User: The target is a DUF4430 domain-containing protein from Pontibacter.

Target sequence: MNKSKSIILALTLAVTALFSFKQYEQAASKETMTVIVSNRGGNMLVNISIAGDSSSFIQKRVKAENEHDYSGALQIIKAHQDKGWQIKNSSYTTSIEPDSDQDYYLYFLLEK

Starting nanobody, numbered sequentially: QVQLVESGGGSVQAGGSLRLSCAASGSTSSIVEMGWYRQAPGKQRELVAAILSNGATDYADFVKGRFTISRDNAKNTVYLQMNSLKPEDTAVYYCKALSVNPRAGGKMKLYWGQGTQVTVSS

A model of the two together, with the target as the first chain:
């Protein structure tokens, strides 16, 4: 095995190991946040939790002009995006009761 | 799958108290909110109280401090302590659970109990 092949192999292994360690550190240090928006007939309640910090829980009641007006809740999410949080997942669901009272839930998972 | 079993309903005189229980079983680690709703005949089902997995609560305005929602995390059971009951509180009370599956893109599911009758006589 000549010297240049051994040196190239060693540098490649060292770079690969450093890259893997850096990827592991970044993954282990990421913060996560859950946001649940409860919309009960236009009464909107935004619940924010940061993983591993129960004292970080924030509950915000937002003003809405009607049951379809999510602008206040989305503004709260935008404020977190402006601070570097990125939306990873979102979903929604609604109640299926036979009455006319509709509850809507939005879920967002954010990472920073 | 989540199943909800309600108990504690019944008849009581005005001014009395009742304690409702809702035991959750199955995939309970996915539950992010549990709560109580009520429906009187001819009326819409309405929120009474809700509690999130982190302990935060939400109460309807008509509760006015008469009812307290609480949770026993070890038993996956939510309670509604109902004090100073009025005839207007007569309804079927339903337990609800909201689950979120992060491995399925944050898909949410709602589960309902069968309901328990609360009757308050004047």
């Amino acid at each position: 095995m000549n010297k240049s092949k051994s040196i190239i192999l060693a540098l490649t292994l060292a770079v690969t190991a450093l890259f893997s360690f850096k990827q592991y550190e970044q993954a282990a240090s990421k913060e996560t946040m859950t946001v649940i928006v409860s919309n009960r007939g236009g009464n909107m309640l935004v619940n924010i939790s940061i993983a591993g910090d129960s004292s970080s829980f924030i509950q915000k009641r937002v003003k809405a002009e009607n049951e379809h007006d999510y602008s206040g809740a989305l503004q709260i999410i935008k404020a977190h995006q402006d601070k570097g949080w990125q939306i990873k997942n979102s979903s929604y669901t609604t109640s299926i009761e036979p009455d006319s009272d509709q509850d809507y839930y939005l879920y967002f998972l954010l990472e920073k | 799958q989540v199943q909800l079993v309600e108990s504690g309903g019944g008849s009581v005189q005005a001014g009395g108290s009742l304690r409702l229980s809702c035991a959750a079983s199955g995939s309970t680690s996915s539950i992010v909110e549990m709560g109580w709703y009520r429906q009187a005949p001819g009326k819409q089902r309405e929120l009474v109280a809700a509690i999130l997995s982190n302990g935060a609560t939400d109460y309807a305005d008509f509760v006015k401090g008469r009812f307290t929602i609480s949770r026993d995390n070890a038993k996956n059971t939510v309670y509604l302590q109902m004090n100073s009951l009025k005839p207007e509180d007569t309804a079927v009370y339903y337990c609800k659970a909201l689950s979120v599956n992060p491995r399925a893109g944050g898909k949410m599911k709602l589960y309902w109990g069968q309901g328990t009758q609360v009757t308050v006589s004047s």

Reply: All structures and binding effects discussed here are computed, and none is measured.

User: The binder's Leu110, in CDR3, lies against the target's Thr93, Thr94, Ser95 and Tyr105. What does L110H do to the predicted strength of the complex?

Reply: It strengthens it, making this mutant the best design so far. His110 keeps those neighbours and adds hydrogen bonds to Thr93 and the backbone of Thr94. Histidine probably suits this polar stretch because its ring can both pack and hydrogen-bond, whereas leucine can only pack.

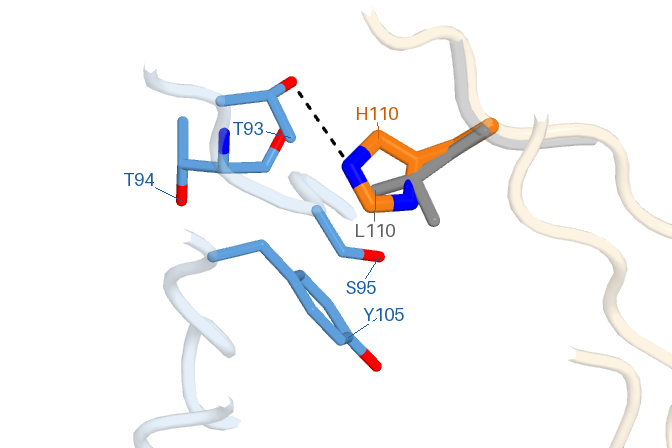
L110H beside Thr93, Thr94, Ser95 and Tyr105, with the old side chain gray, the new one orange and target residues blue. In every panel, a dashed line is a polar contact in that particular model; the text follows the consensus of the predictions, so the two can differ.

User: Gly105 in the binder's CDR3 only grazes the target's Asn89, Ser90 and Ser91. Does the G105P mutant hold on more tightly?

Reply: Seemingly not; its predicted grip loosens greatly, and no reliable bound arrangement emerges. Proline restricts the backbone and may prevent a bend this loop needs. Gly105 stays.

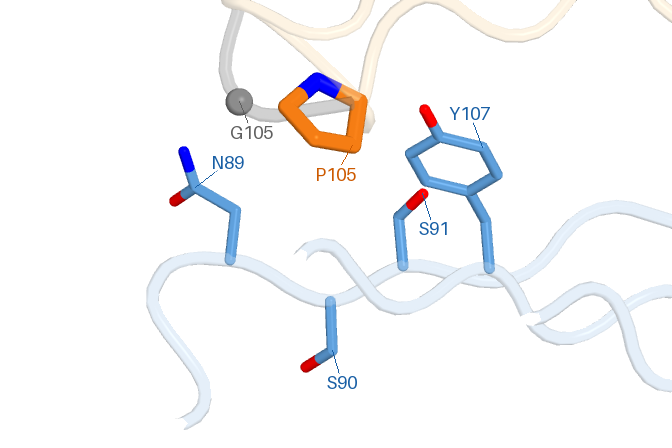
G105P with the target's Asn89, Ser90, Ser91 and Tyr107.

User: The binder's Asp58, in CDR2, forms a salt bridge with the target's Arg40 and touches Leu45, while its Lys96, in CDR3, hydrogen-bonds to the target's Tyr105. What is your best estimate for D58L with K96R?

Reply: The pair weakens binding, by this estimate, and is dropped. The nanobody sits differently, with Leu58 against the target's Asn89 and Arg96 finding no lasting partner. Losing the salt bridge could unseat it, but the two changes cannot be judged separately.

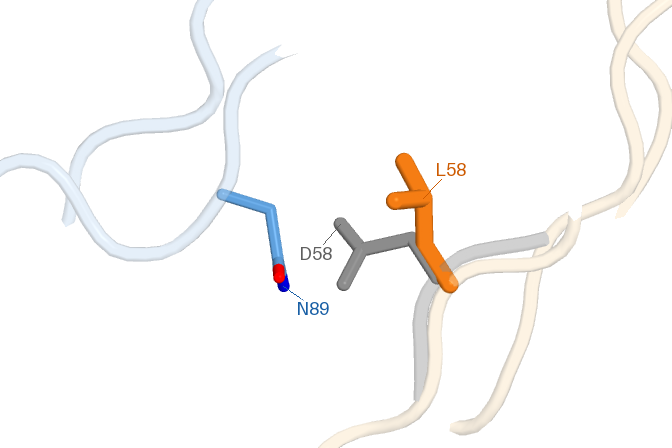
D58L near the target's Asn89, with the old binder laid onto the new pose.

User: Met108 in the binder's CDR3 nestles among the target's Ser91, Tyr92, Thr93, Tyr105, Leu106 and Tyr107. What does M108I do to the complex?

Reply: It is predicted to weaken it severely, leaving no trustworthy placement of the binder, so Met108 stays. Both residues are hydrophobic, which suggests shape matters: methionine is long and flexible, while isoleucine branches near the backbone and reaches less far.

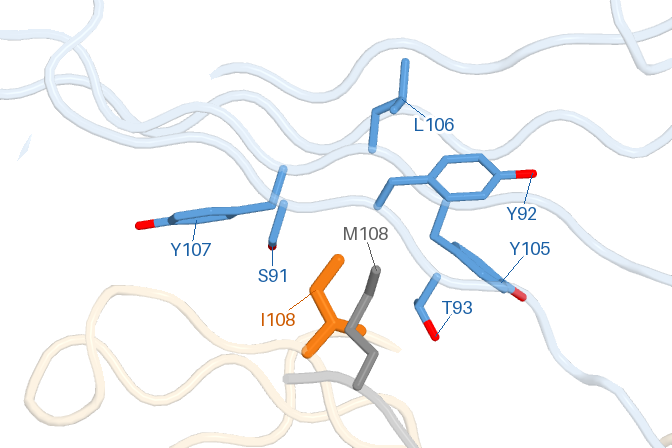
M108I among the target's Ser91, Tyr92, Thr93, Tyr105, Leu106 and Tyr107.

User: Back at the binder's Gly105, with its faint contact to the target's Asn89, Ser90 and Ser91, does G105Q give a tighter hold?

Reply: Seemingly not; the predicted grip stays similar, and the change is not kept. Gln105 skims the same residues. There is evidently room for a side chain, so proline's trouble more likely comes from its backbone constraint.

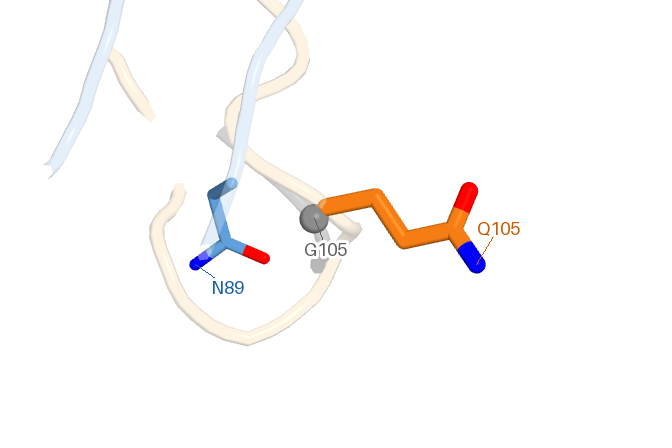
G105Q near the target's Asn89.

User: Ala50 in the binder's CDR2 just brushes the target's Arg40. Would you estimate that A50I strengthens, weakens or preserves binding?

Reply: Weakens, by this estimate, so Ala50 remains. Ile50 makes only glancing contact with the target's Arg40 and Leu45. New bonds form to the target's Asp101 and Asp103, but the binder loses Asp58's salt bridge to Arg40 and Thr57's backbone hydrogen bond to Gln59. The extra bulk may push this part of CDR2 out of position.

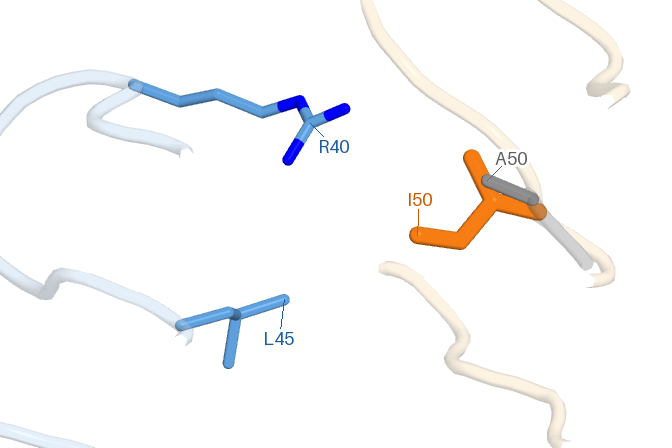
A50I beside the target's Arg40 and Leu45.

User: The binder's Leu52, in CDR2, rests on the target's Asn47, and its Lys107, in CDR3, hardly meets Ser91. What do L52Y and K107E together do to the complex?

Reply: They are predicted to strengthen it, and both enter the best design so far. Tyr52 covers the target's Ile36 as well as Asn47 and hydrogen-bonds to Ser38, while Glu107 remains peripheral. A hydroxyl-tipped ring plausibly suits this mixed greasy and polar patch, though the charge reversal could also contribute.

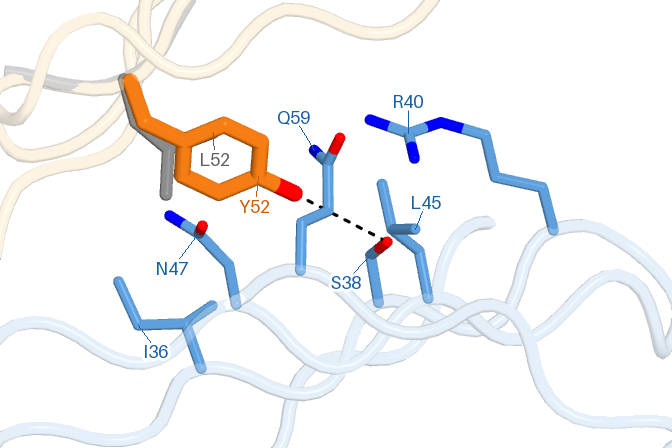
L52Y with the target's Ile36, Ser38, Arg40, Leu45, Asn47 and Gln59.

User: Thr57 in the binder's CDR2 hydrogen-bonds through its backbone to the target's Gln59. Does the T57K mutant hold on more tightly?

Reply: Seemingly not; the computed grip is about the same, and Thr57 is retained. Lys57 makes the same bond, and the binder's Arg45 picks up contact with the target's Ser100. The side chain probably matters little because the backbone does the work.

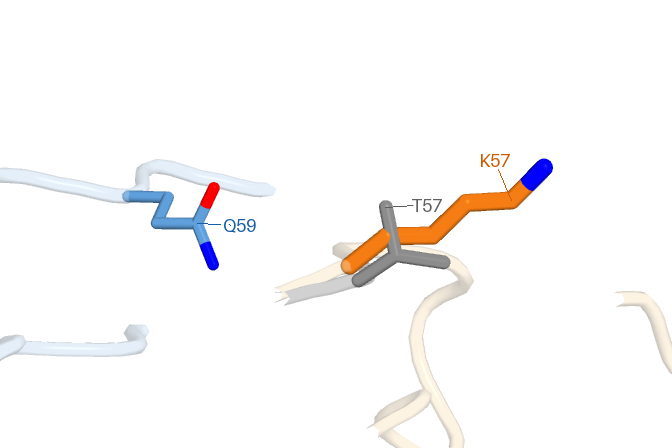
T57K beside the target's Gln59.

User: Gly106 in the binder's CDR3 makes a backbone hydrogen bond to the target's Ser91. What is your best estimate for G106P?

Reply: It weakens predicted binding and is set aside. Pro106 keeps the bond and adds packing against the target's Asn89, Ser90 and Ser91, so the contacts do not explain the decline. Strain in the loop is one possibility.

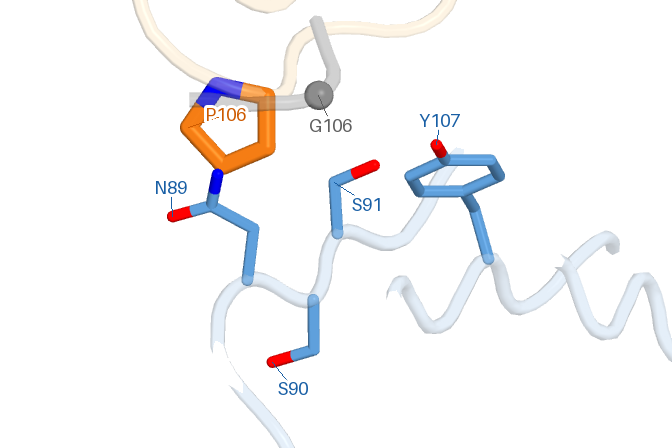
G106P with the target's Asn89, Ser90, Ser91 and Tyr107.

User: The binder's Tyr52 touches the target's Ile36 and Asn47 and hydrogen-bonds to Ser38. Its His110 bonds to Thr93 and Thr94 and touches Ser95 and Tyr105. What does Y52F with H110L do?

Reply: The modelled complex weakens, and neither change is kept. Phe52 lies against the target's Leu45 and Asn47, and Leu110 against Thr93, Ser95 and Tyr105. Both positions lose their hydrogen bonds, a likely cost that cannot be divided between them. The binder's Glu33 also lets go of the target's Tyr105, although its Tyr37 gains bonds to that residue and Arg40.

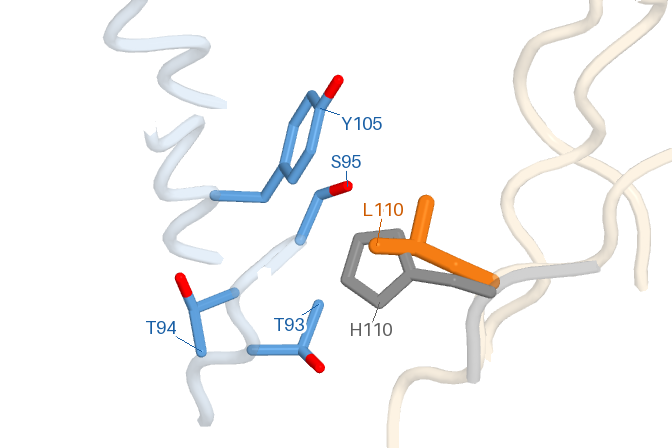
H110L beside the target's Thr93, Thr94, Ser95 and Tyr105.

User: Asn54 in the binder's CDR2 hydrogen-bonds to the target's Ser49 and leans on Phe57. Does the N54Y mutant hold on more tightly?

Reply: Seemingly not; its predicted grip loosens, so it is dropped. Tyr54 touches the target's Ser49, Ser54 and Phe57, but the bond to Ser49 disappears, as does the binder's Thr57 backbone bond to Gln59. This ring's packing apparently fails to repay those losses.

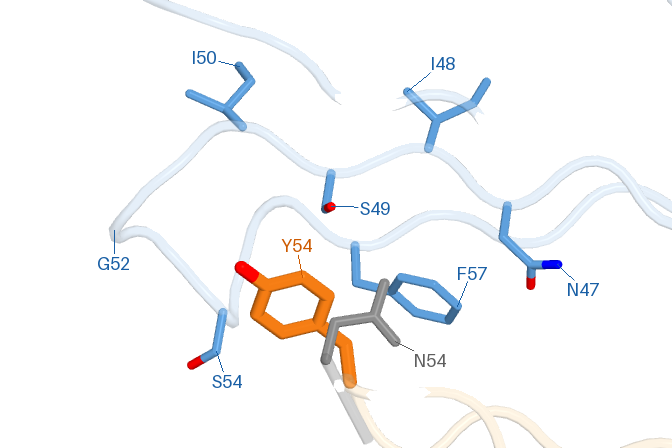
N54Y among target residues including Asn47, Ser49, Ser54 and Phe57.

User: The binder's Tyr52 engages the target's Ile36, Ser38 and Asn47, and its Gly105 lies at the fringe of Asn89, Ser90 and Ser91. Could you estimate the effect of Y52M with G105I?

Reply: Binding weakens, by this estimate, and both are left behind. Met52 still touches Ile36 and Asn47 but has no bond to Ser38, while Ile105 stays at the fringe. Losing the tyrosine may be responsible, but a branched residue at 105 could also hinder the loop.

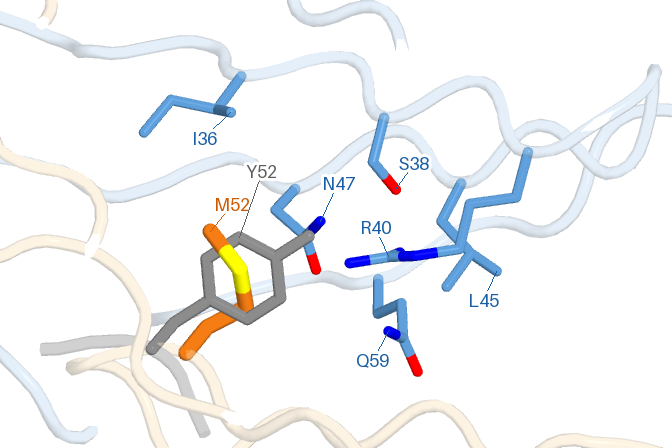
Y52M with the target's Ile36, Ser38, Arg40, Leu45, Asn47 and Gln59.

User: Pro102 in the binder's CDR3 lightly touches the target's Asn89 and Tyr107, and its His110 hydrogen-bonds to Thr93 and Thr94. What does P102W with H110L do to the complex?

Reply: It weakens it drastically in the prediction, with no dependable binding geometry, so neither is adopted. Earlier designs with Leu110 still dock, which casts suspicion on Trp102 disturbing the loop, but that change is not tested alone.

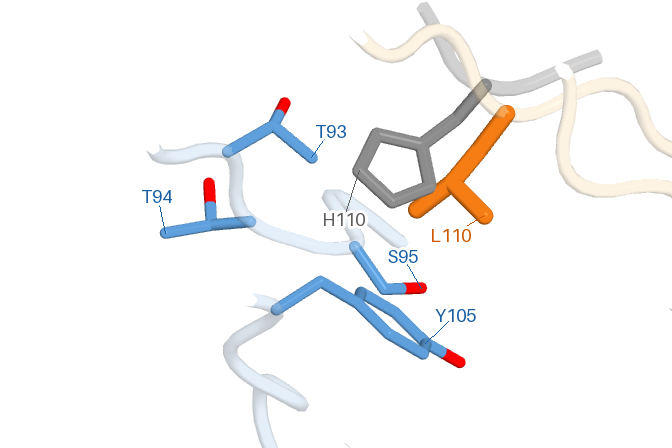
H110L with the target's Thr93, Thr94, Ser95 and Tyr105.

User: Returning to the binder's Asn54, bonded to the target's Ser49 and touching Phe57, does N54W give a tighter hold?

Reply: Seemingly yes, by prediction, and this mutant becomes the best design so far. Trp54 spreads across the target's Thr34, Asn47, Ser49 and Phe57. The binder's Tyr37 gains a hydrogen bond to Arg40, though its Tyr52 loses the one to Ser38 and its Met108 slips off Leu106. Since tyrosine fares worse here, the benefit probably comes from the broader double ring reaching Thr34 and Asn47.

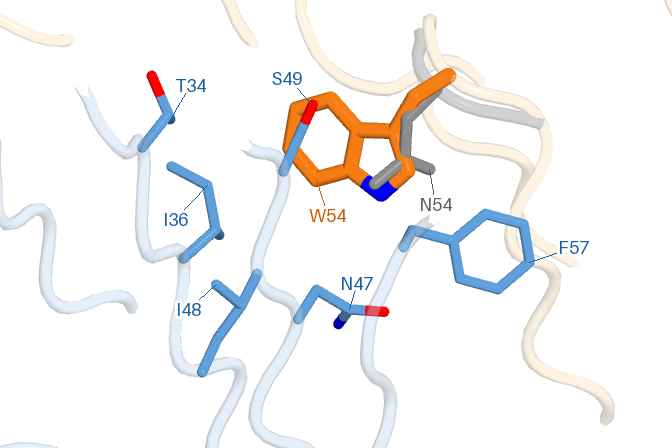
N54W among target residues including Thr34, Asn47, Ser49 and Phe57.

User: Val100 in the binder's CDR3 sits against the target's Tyr107. Would you estimate that V100M strengthens, weakens or preserves binding?

Reply: It weakens it greatly, by this estimate, so Val100 stays. Met100 still touches Tyr107, but the binder's Tyr52 loses Ile36, while regaining its Ser38 bond, and Trp54 loses Thr34. The longer chain may crowd that neighbouring patch, though these shifts hardly account for so large a drop.

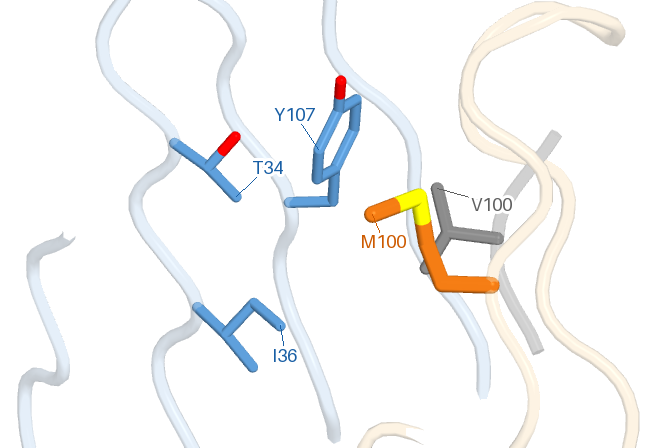
V100M with the target's Thr34, Ile36 and Tyr107.

User: The binder's His110 still bonds to the target's Thr93 and Thr94 and touches Ser95 and Tyr105. What does H110L do on its own?

Reply: It weakens the predicted complex, so His110 is kept. Leu110 touches Thr93, Ser95 and Tyr105 without the hydrogen bonds. The binder recovers some contact with the target's Tyr105 and Leu106, but its Lys96 now sits near the target's Arg40, bringing positive charges together. This mirrors the original L110H result and supports a real role for histidine in the models.

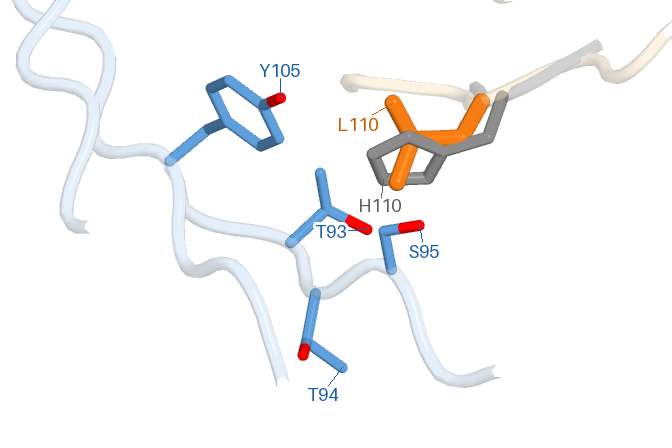
H110L against the target's Thr93, Thr94, Ser95 and Tyr105.

User: Which design is best overall?

Reply: The one carrying L52Y, N54W, K107E and L110H. It is predicted to bind far better than the start, with moderate confidence in the modelled interface.

Final sequence: QVQLVESGGGSVQAGGSLRLSCAASGSTSSIVEMGWYRQAPGKQRELVAAIYSWGATDYADFVKGRFTISRDNAKNTVYLQMNSLKPEDTAVYYCKALSVNPRAGGEMKHYWGQGTQVTVSS

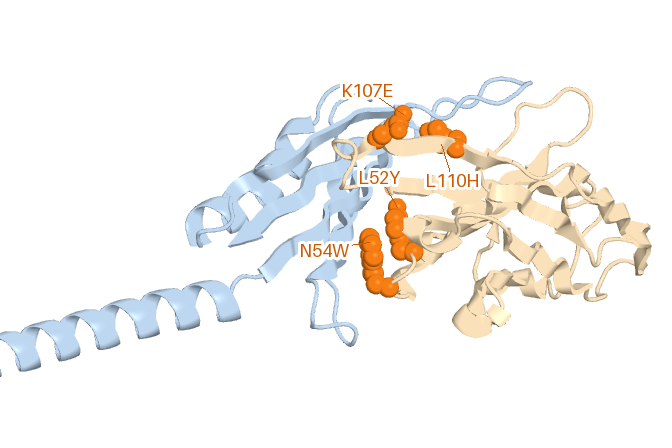
The final complex, with the target pale blue, the binder pale orange and side chains that differ from the start as orange spheres.

User: What does this target want from a binder?

Reply: In CDR3, the predictions favor histidine at 110 to hydrogen-bond with the target's Thr93 and Thr94, flexible methionine at 108 beside its Tyr92, Tyr105 and Tyr107, and compact valine at 100 against Tyr107.

In CDR2, they favor tryptophan at 54, spanning the target's Thr34, Asn47, Ser49 and Phe57. Tyrosine at 52 covers Ile36 and, in the final model, hydrogen-bonds to Asn47, though its benefit is never separated from that of Glu107. The binder's acidic Glu33 and Asp58 pair with the target's Arg40, and Asp58 also with Arg61, so both look worth preserving.

Lysine at binder position 57 and glutamine at 105 are tolerated without gain. The predictions argue against proline at 105 or 106, isoleucine at 50 or 108, methionine at 100, tyrosine at 54 and leucine at 110. They also suggest caution with tryptophan at 102, which is tried only alongside another change.